# Designing a minibinder for a cyclic nucleotide-binding domain

The target was a cyclic nucleotide-binding domain-containing protein from Bacteriovoracales.

Target sequence: MVTSIEEQIIDKLLRRGERITYSATSNLFYEGQIPVVAYLILSGNVHLTKNKKIKSTIGPGSLIGVKELMKNDAVEFSAVIMPETEVCFLSRSDIFDIMEERSDLSEHINQLLTA

Starting binder: GEEEEEEGEISLESLLAYFENNGLPSADSFRKLKENAKDDESFRHQALIIVKANSKDLAKYYGKDKKSVISEYAKLLQ

Folding the sequences together gives this model.
Amino acid sequence: MVTSIEEQIIDKLLRRGERITYSATSNLFYEGQIPVVAYLILSGNVHLTKNKKIKSTIGPGSLIGVKELMKNDAVEFSAVIMPETEVCFLSRSDIFDIMEERSDLSEHINQLLTA
Amino acid sequence: GEEEEEEGEISLESLLAYFENNGLPSADSFRKLKENAKDDESFRHQALIIVKANSKDLAKYYGKDKKSVISEYAKLLQ
């Protein structure tokens, strides 16, 4: 569910996605949901929860839900975003656009999705 | 009224129907959001993300450009 992203890849994702800051606690994913976007965490943190228990805390540089998004698989955890946390969301189309560039980035993303 | 709405009109009902009729995972996402959102602002915010994520296909479905579809849903969700 969580993928750590190298700095040079983060910058390219930011150019394609849409940035948003949450002022209050909210859910990015509900447990068992098939995601419609992936979220790249830029600042703050996100809690992964299961059965209302926090299982991990995810910080900046992580892309959550990208494998499930591209494979149409359900996420195992709810993702609860903390107040004043900034993310960048990317649709399946945004990821396909990156992959069309035929670059080292597109090959890297493809390897992440197939691993 | 009885059944009305057909799949060509922009509404929350036609959005869900579009996802369900095409077997898209966004149907489940939208239903879970509707059932679990803690307030109207949280619902509107995430629902618009779902619309944006599907805007290319929705544009084709409604016969409108992506910006128009997004704008109409943003207005509808206010």
């Amino acid at each position: 569910m969580v993928t750590s992203i190298e700095e040079q890849i983060i910058d390219k994702l930011l150019r394609r996605g849409e940035r948003i800051t949450y002022s209050a606690t909210s859910n990015l994913f509900y447990e068992g949901q098939i995601p419609v976007v992936a979220y790249l965490i830029l600042s703050g943190n996100v809690h992964l929860t299961k059965n209302k228990k926090i299982k991990s805390t995810i910080g900046p540089g992580s892309l959550i839900g990208v494998k499930e998004l591209m494979k149409n698989d359900a996420v195992e955890f709810s993702a609860v975003i903390m107040p004043e946390t900034e993310v960048c969301f990317l649709s399946r189309s945004d990821i396909f656009d990156i992959m069309e560039e035929r670059s080292d980035l597109s090959e890297h993303i493809n390897q992440l999705l197939t691993a | 009224g009885e059944e009305e709405e057909e799949e060509g009109e922009i509404s929350l009902e036609s959005l869900l129907a579009y996802f369900e009729n095409n077997g898209l995972p966004s149907a489940d996402s939208f239903r879970k959001l509707k059932e679990n959102a803690k307030d109207d602002e949280s619902f509107r915010h995430q629902a618009l993300i779902i619309v944006k994520a599907n805007s290319k296909d929705l544009a084709k479905y409604y016969g409108k450009d992506k910006k128009s579809v997004i704008s109409e849903y943003a207005k509808l969700l206010q």

All structures and shifts in binding were computed, and none was checked by measurement.

## 1. Q46R

The Q46R variant was predicted to be severely damaging. In binder helix 3, Gln46 had hydrogen-bonded to target Tyr22 and Tyr39. Arginine left no reliable binding pose, perhaps because its longer, charged side chain could not reproduce that arrangement.

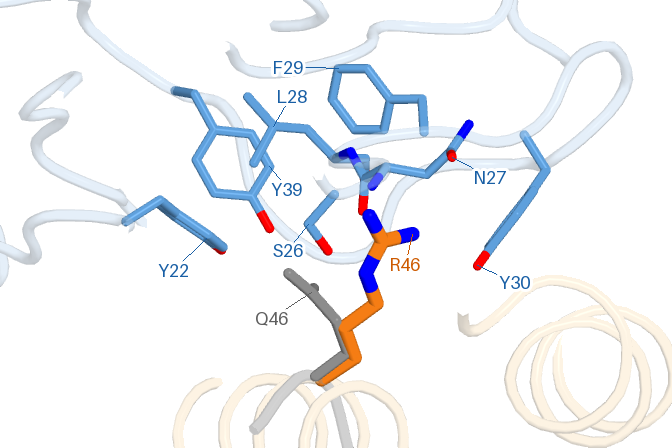
Q46R laid onto the earlier pose near target Tyr22 and Tyr39, with the old side chain gray, the new orange and target residues blue. Each close-up shows one of several predicted models, with close polar atoms joined by dashes; only those that persist from model to model count as bonds in the text.

## 2. I50L

I50L ranked lower than the starting design. Ile50 in helix 3 had rested against target Val36, which leucine only grazed. The binder shifted, losing contacts with target Tyr22 and Tyr30. The two side chains are isomers, so branching probably mattered more than size.

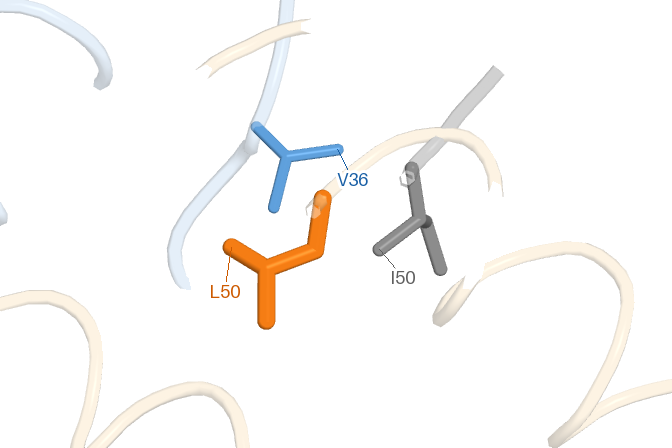
I50L beside target Val36.

## 3. I49F

I49F was expected to be a much weaker binder. Ile49, also in helix 3, had made hydrophobic contact with target Val37 and Phe89. With phenylalanine the placement became uncertain, suggesting too little room for a rigid ring.

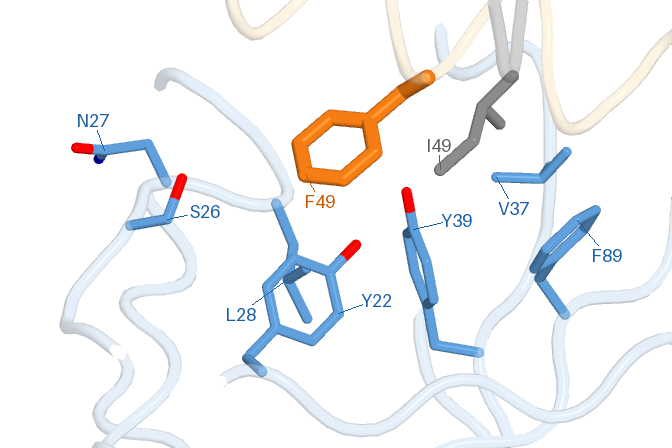
I49F near target Val37, Tyr39 and Phe89.

## 4. H45D and Q46E

Together, H45D and Q46E were predicted to destabilize the complex greatly. Binder His45 had lain against target Ile20 and Tyr22, next to the hydrogen bonds of Gln46. No dependable pose remained. Burying carboxylates is costly, but neither change could be blamed individually.

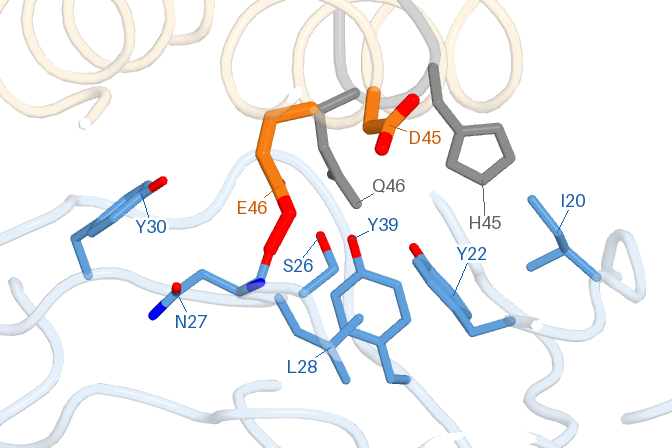
H45D and Q46E near target Ile20, Tyr22 and Tyr39.

## 5. A53S

A53S was inferior by the score. Ala53 in helix 3 had lightly touched target Val36, Val37 and Ser91, and the serine variant could not be docked with confidence. A hydroxyl may have been poorly suited to the nonpolar valines.

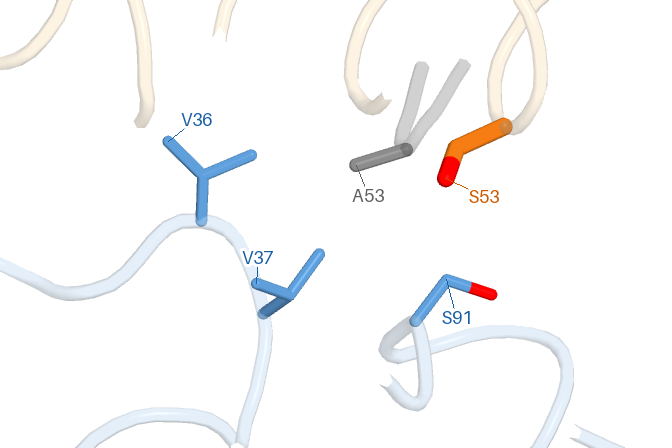
A53S near target Val36, Val37 and Ser91.

## 6. H45P

H45P was predicted to be highly advantageous and became the running best. Proline gave up histidine's contact with target Ile20 but kept Tyr22, against which binder Gln46 now also packed. Its compact ring may have let helix 3 settle more closely. Still, proline often disrupts helices, and the contacts did not fully explain so large a gain.

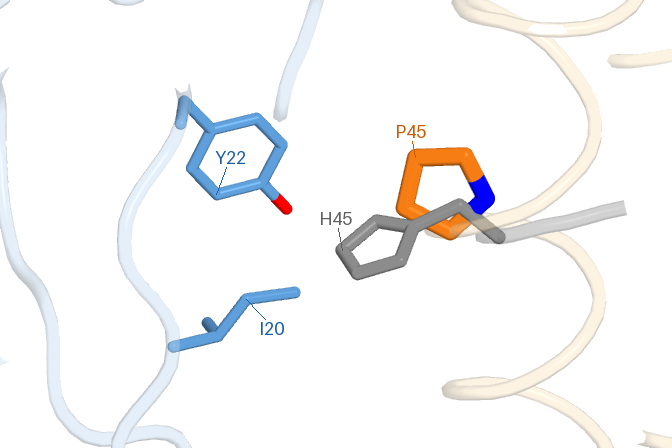
H45P beside target Ile20 and Tyr22.

## 7. D28Q

D28Q was expected to be a stronger binder and was carried forward with H45P. Asp28 in helix 2 had only brushed the target's Gly32–Ile34 loop. Glutamine hydrogen-bonded to the backbone of Gly32 and Ile34 and lay against Gln33 and Ile34. Its extra reach probably helped, as did an amide that can both donate and accept hydrogen bonds.

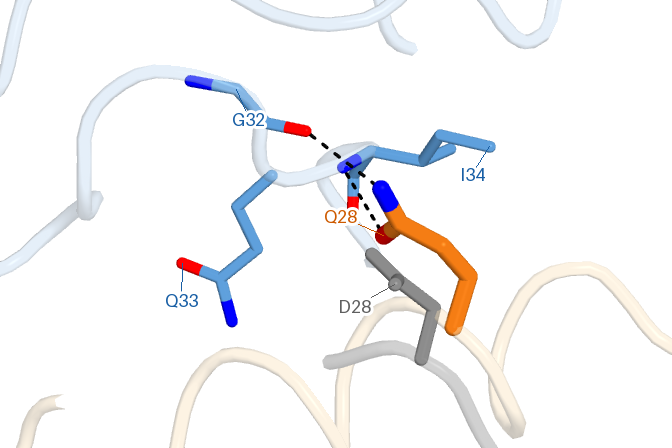
D28Q beside target Gly32, Gln33 and Ile34.

## 8. L33K and P45L

The variant combining L33K and P45L ranked far below the running best. Leu33 in helix 2 had leaned on target Tyr30, while binder Pro45 by now touched target Tyr22 only lightly. No trustworthy pose emerged. Either the charge at a hydrophobic contact or the loss of proline could have been responsible.

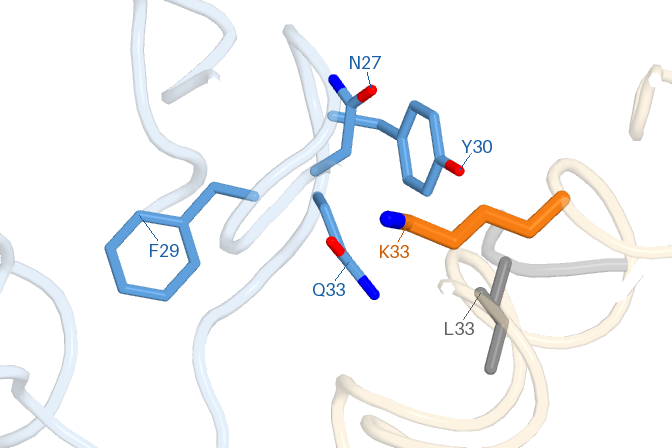
L33K laid onto the earlier pose near target Tyr30 and Gln33.

## 9. Q28L and K32E

Q28L with K32E was predicted to be very damaging. Leucine, whose side chain cannot hydrogen-bond, lost glutamine's hold on the target loop and made no consistent contact. Binder Lys32 had stretched along target Gly32 and Gln33, whereas the shorter glutamate scarcely reached Gln33. Both losses plausibly contributed.

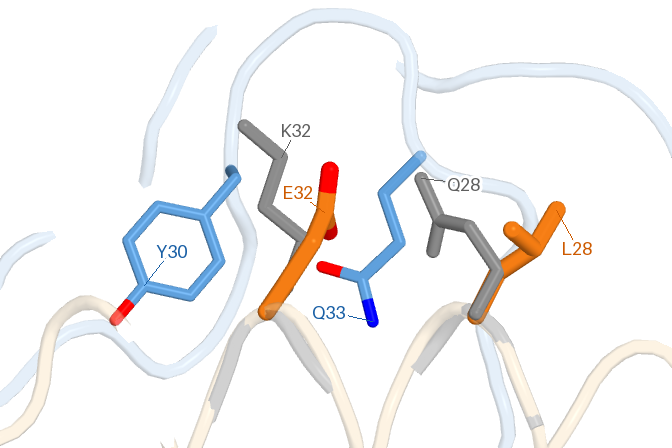
Q28L and K32E near target Tyr30 and Gln33, with the old binder laid onto the new pose.

## 10. L33A

L33A was expected to be a weaker binder. Alanine hardly reached target Tyr30, where leucine had packed. Binder Lys32 picked up a contact with that ring, but other helix 2 contacts with target Gln33, Ile34 and Asn72 disappeared. Leucine's nonpolar bulk seemed to help seat the helix.

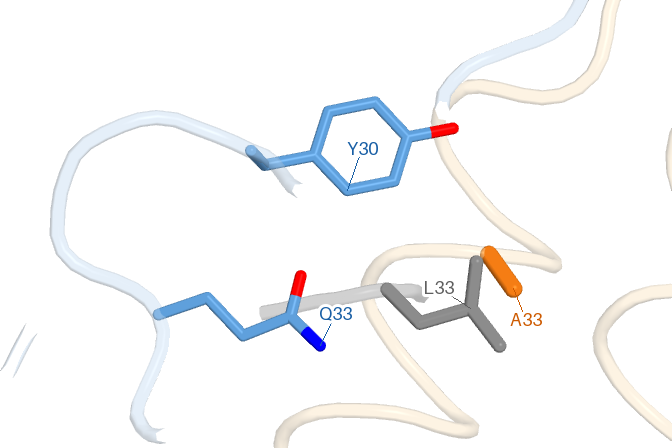
L33A near target Tyr30 and Gln33.

## 11. Q46R and I49K

Pairing Q46R with I49K ranked much lower. In the running best, binder Gln46 had hydrogen-bonded to the backbone of target Asn27 and Leu28, and Ile49 had nestled against target Val37, Tyr39 and Phe89. The variant had no credible pose. Lysine brought charge to a hydrophobic patch, but Q46R had already been damaging alone, so lysine's share was unknown.

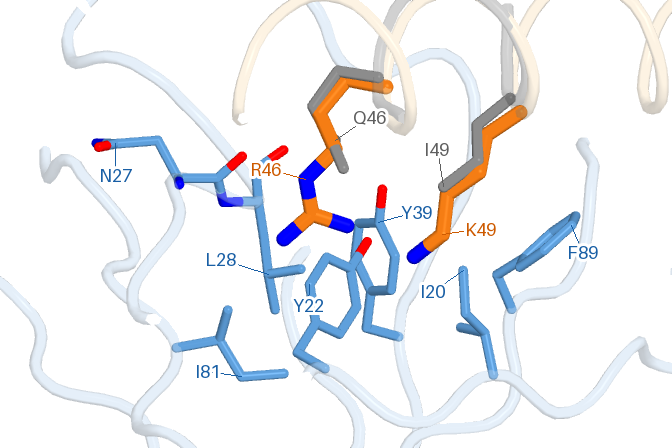
Q46R and I49K laid onto the earlier pose near target Tyr22, Leu28, Tyr39 and Phe89.

## 12. S29K

S29K was predicted to destabilize the complex severely. Ser29 in helix 2 had hydrogen-bonded through its backbone to target Gln33 and through its hydroxyl to the backbone of target Ile34. Lysine left the pose unresolved, probably because so close an approach required a small side chain.

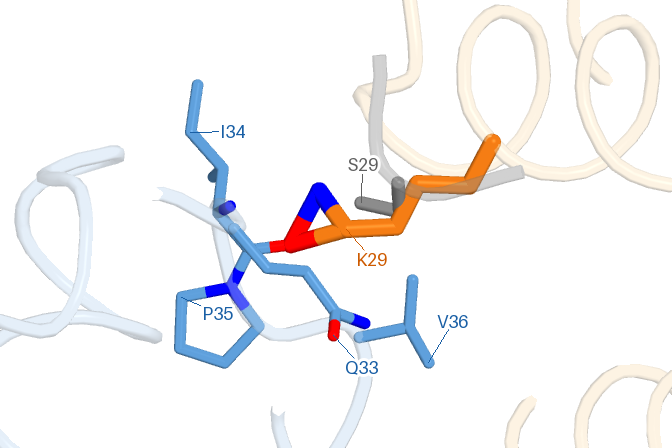
S29K near target Gln33, Ile34, Pro35 and Val36.

## 13. L24S and K38R

L24S with K38R was superior by the score, and both changes joined the running best. These positions lay in binder loops and had no steady contact with the target before or after. The contacts therefore did not explain the gain, and neither change could be credited alone.

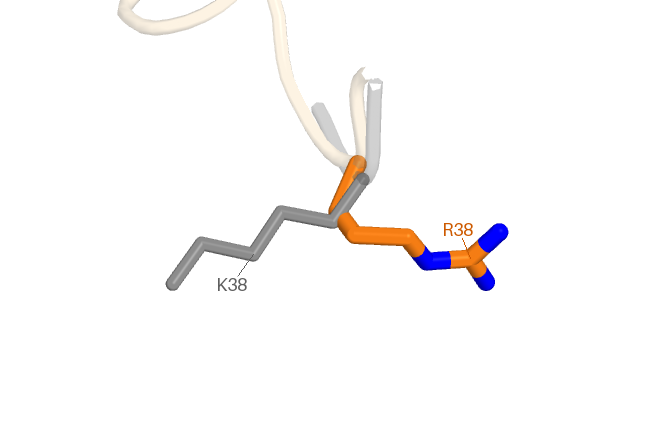
K38R, with no target residue close enough to be drawn.

## 14. N36I and A53L

The N36I and A53L variant was expected to be a far weaker binder. In helix 2, isoleucine kept asparagine's contact with target Tyr30 and added Gln33. Binder Ala53 had by now fitted against target Val36, but leucine only skimmed Val36, Val37, Phe89 and Ser91. Binder Gln28 also lost its bond to target Gly32. Leucine may have been too bulky, although the changes were not separated.

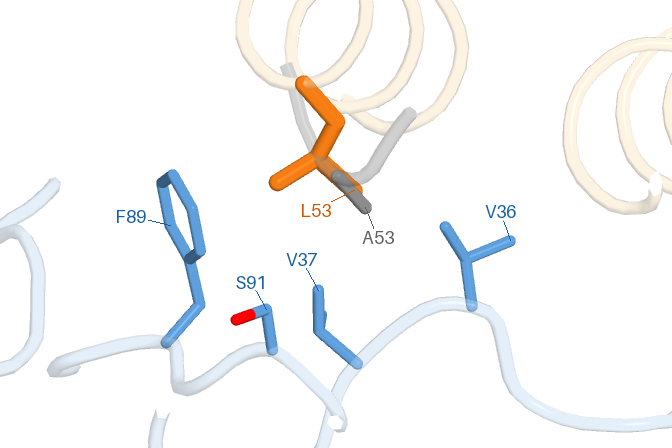
A53L near target Val36, Val37, Phe89 and Ser91.

## 15. Q28F

Q28F was far inferior by the score. Phenylalanine made only glancing contact with target Gly32 and Gln33, and glutamine's hydrogen bonds to the loop were gone. Taken with the aspartate and leucine variants, this suggested that the position needed both reach and hydrogen bonding.

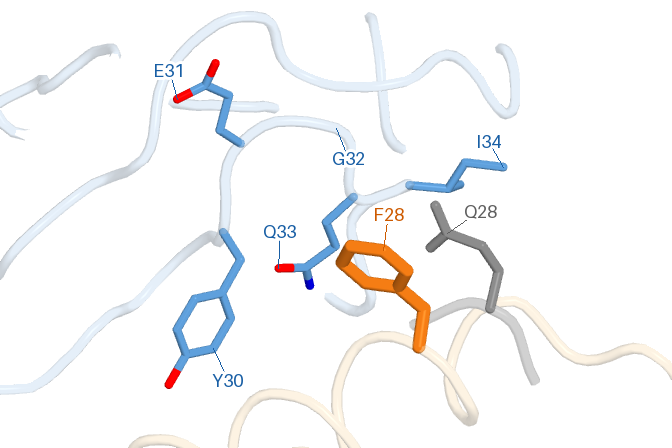
Q28F beside the target loop from Tyr30 to Ile34.

## 16. S29D

S29D was predicted to be strongly damaging. Serine's bonds to target Gln33 and Ile34 gave way to a contact with Val36 and a salt bridge to Arg92. The binder moved, and its Pro25 left target Ile34 and Asn72. The new ion pair apparently could not make up for the lost fit against the loop.

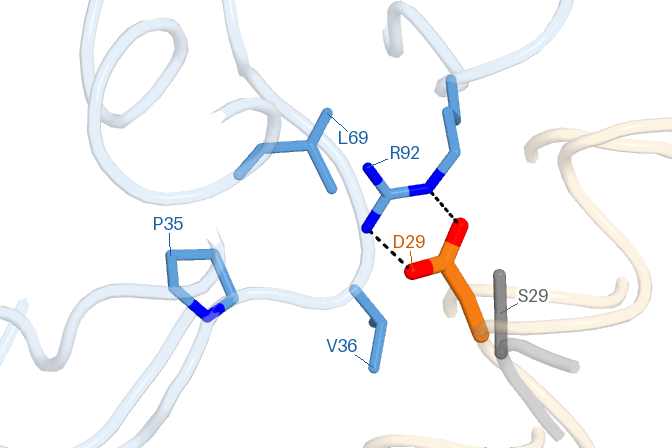
S29D near target Val36 and Arg92, with the old binder laid onto the new pose.

## 17. A37V

A37V ranked lower than the running best. At this binder loop position, alanine and valine alike made only faint contact with target Tyr30, so the contacts offered no explanation.

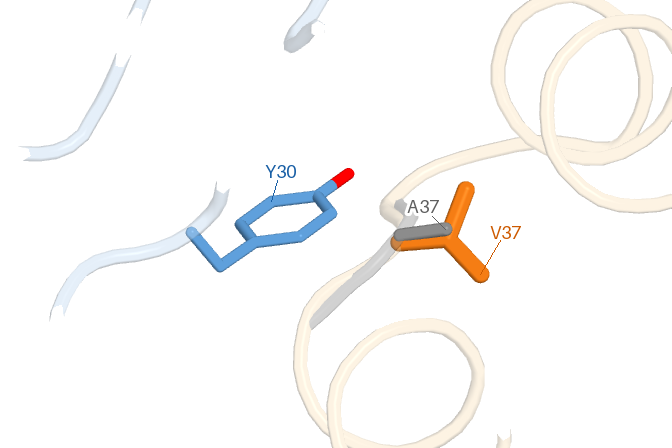
A37V beside target Tyr30.

## What the predictions favor

The best design overall was variant 13, carrying L24S, D28Q, K38R and H45P. It ranked far above the start, and its interface was predicted with confidence.

Final binder: GEEEEEEGEISLESLLAYFENNGSPSAQSFRKLKENARDDESFRPQALIIVKANSKDLAKYYGKDKKSVISEYAKLLQ

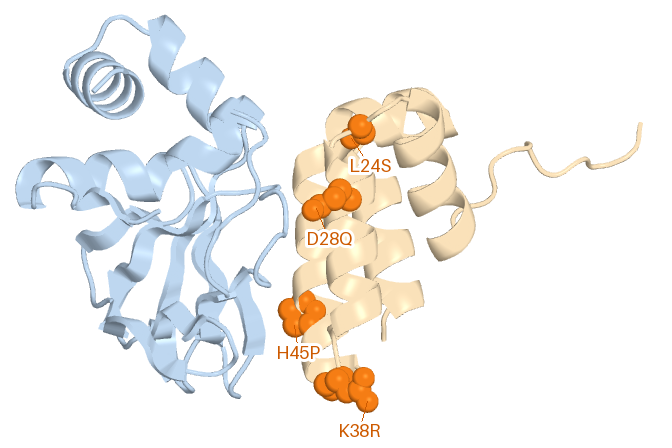
The final complex, with the target pale blue, the binder pale orange and side chains that differ from the start as orange spheres.

On binder helix 2, the predictions favored polar side chains matched to the backbone of the target's Gly32–Ile34 loop: a long amide at position 28 and a small hydroxyl at 29. Binder Pro25 and Lys32 added packing along that loop, while Leu33 and Asn36 covered target Tyr30, with leucine preferred to alanine at 33.

On binder helix 3, they favored Pro45 against target Tyr22, and a neutral Gln46 bonded to target Tyr22, Tyr39 and the Leu28 backbone. Branched Ile49 suited target Val37, Tyr39 and Phe89, while Ile50 and the small Ala53 suited target Val36. Binder Lys52 formed a salt bridge with target Glu18 but was never varied.

The predictions argued against charge at binder positions 29 and 46, aromatic rings at 28 and 49, leucine at 50, serine at 53 and valine at 37. Overall, they favored close-fitting side chains that preserved the loop's hydrogen bonds over added bulk or charge at the interface.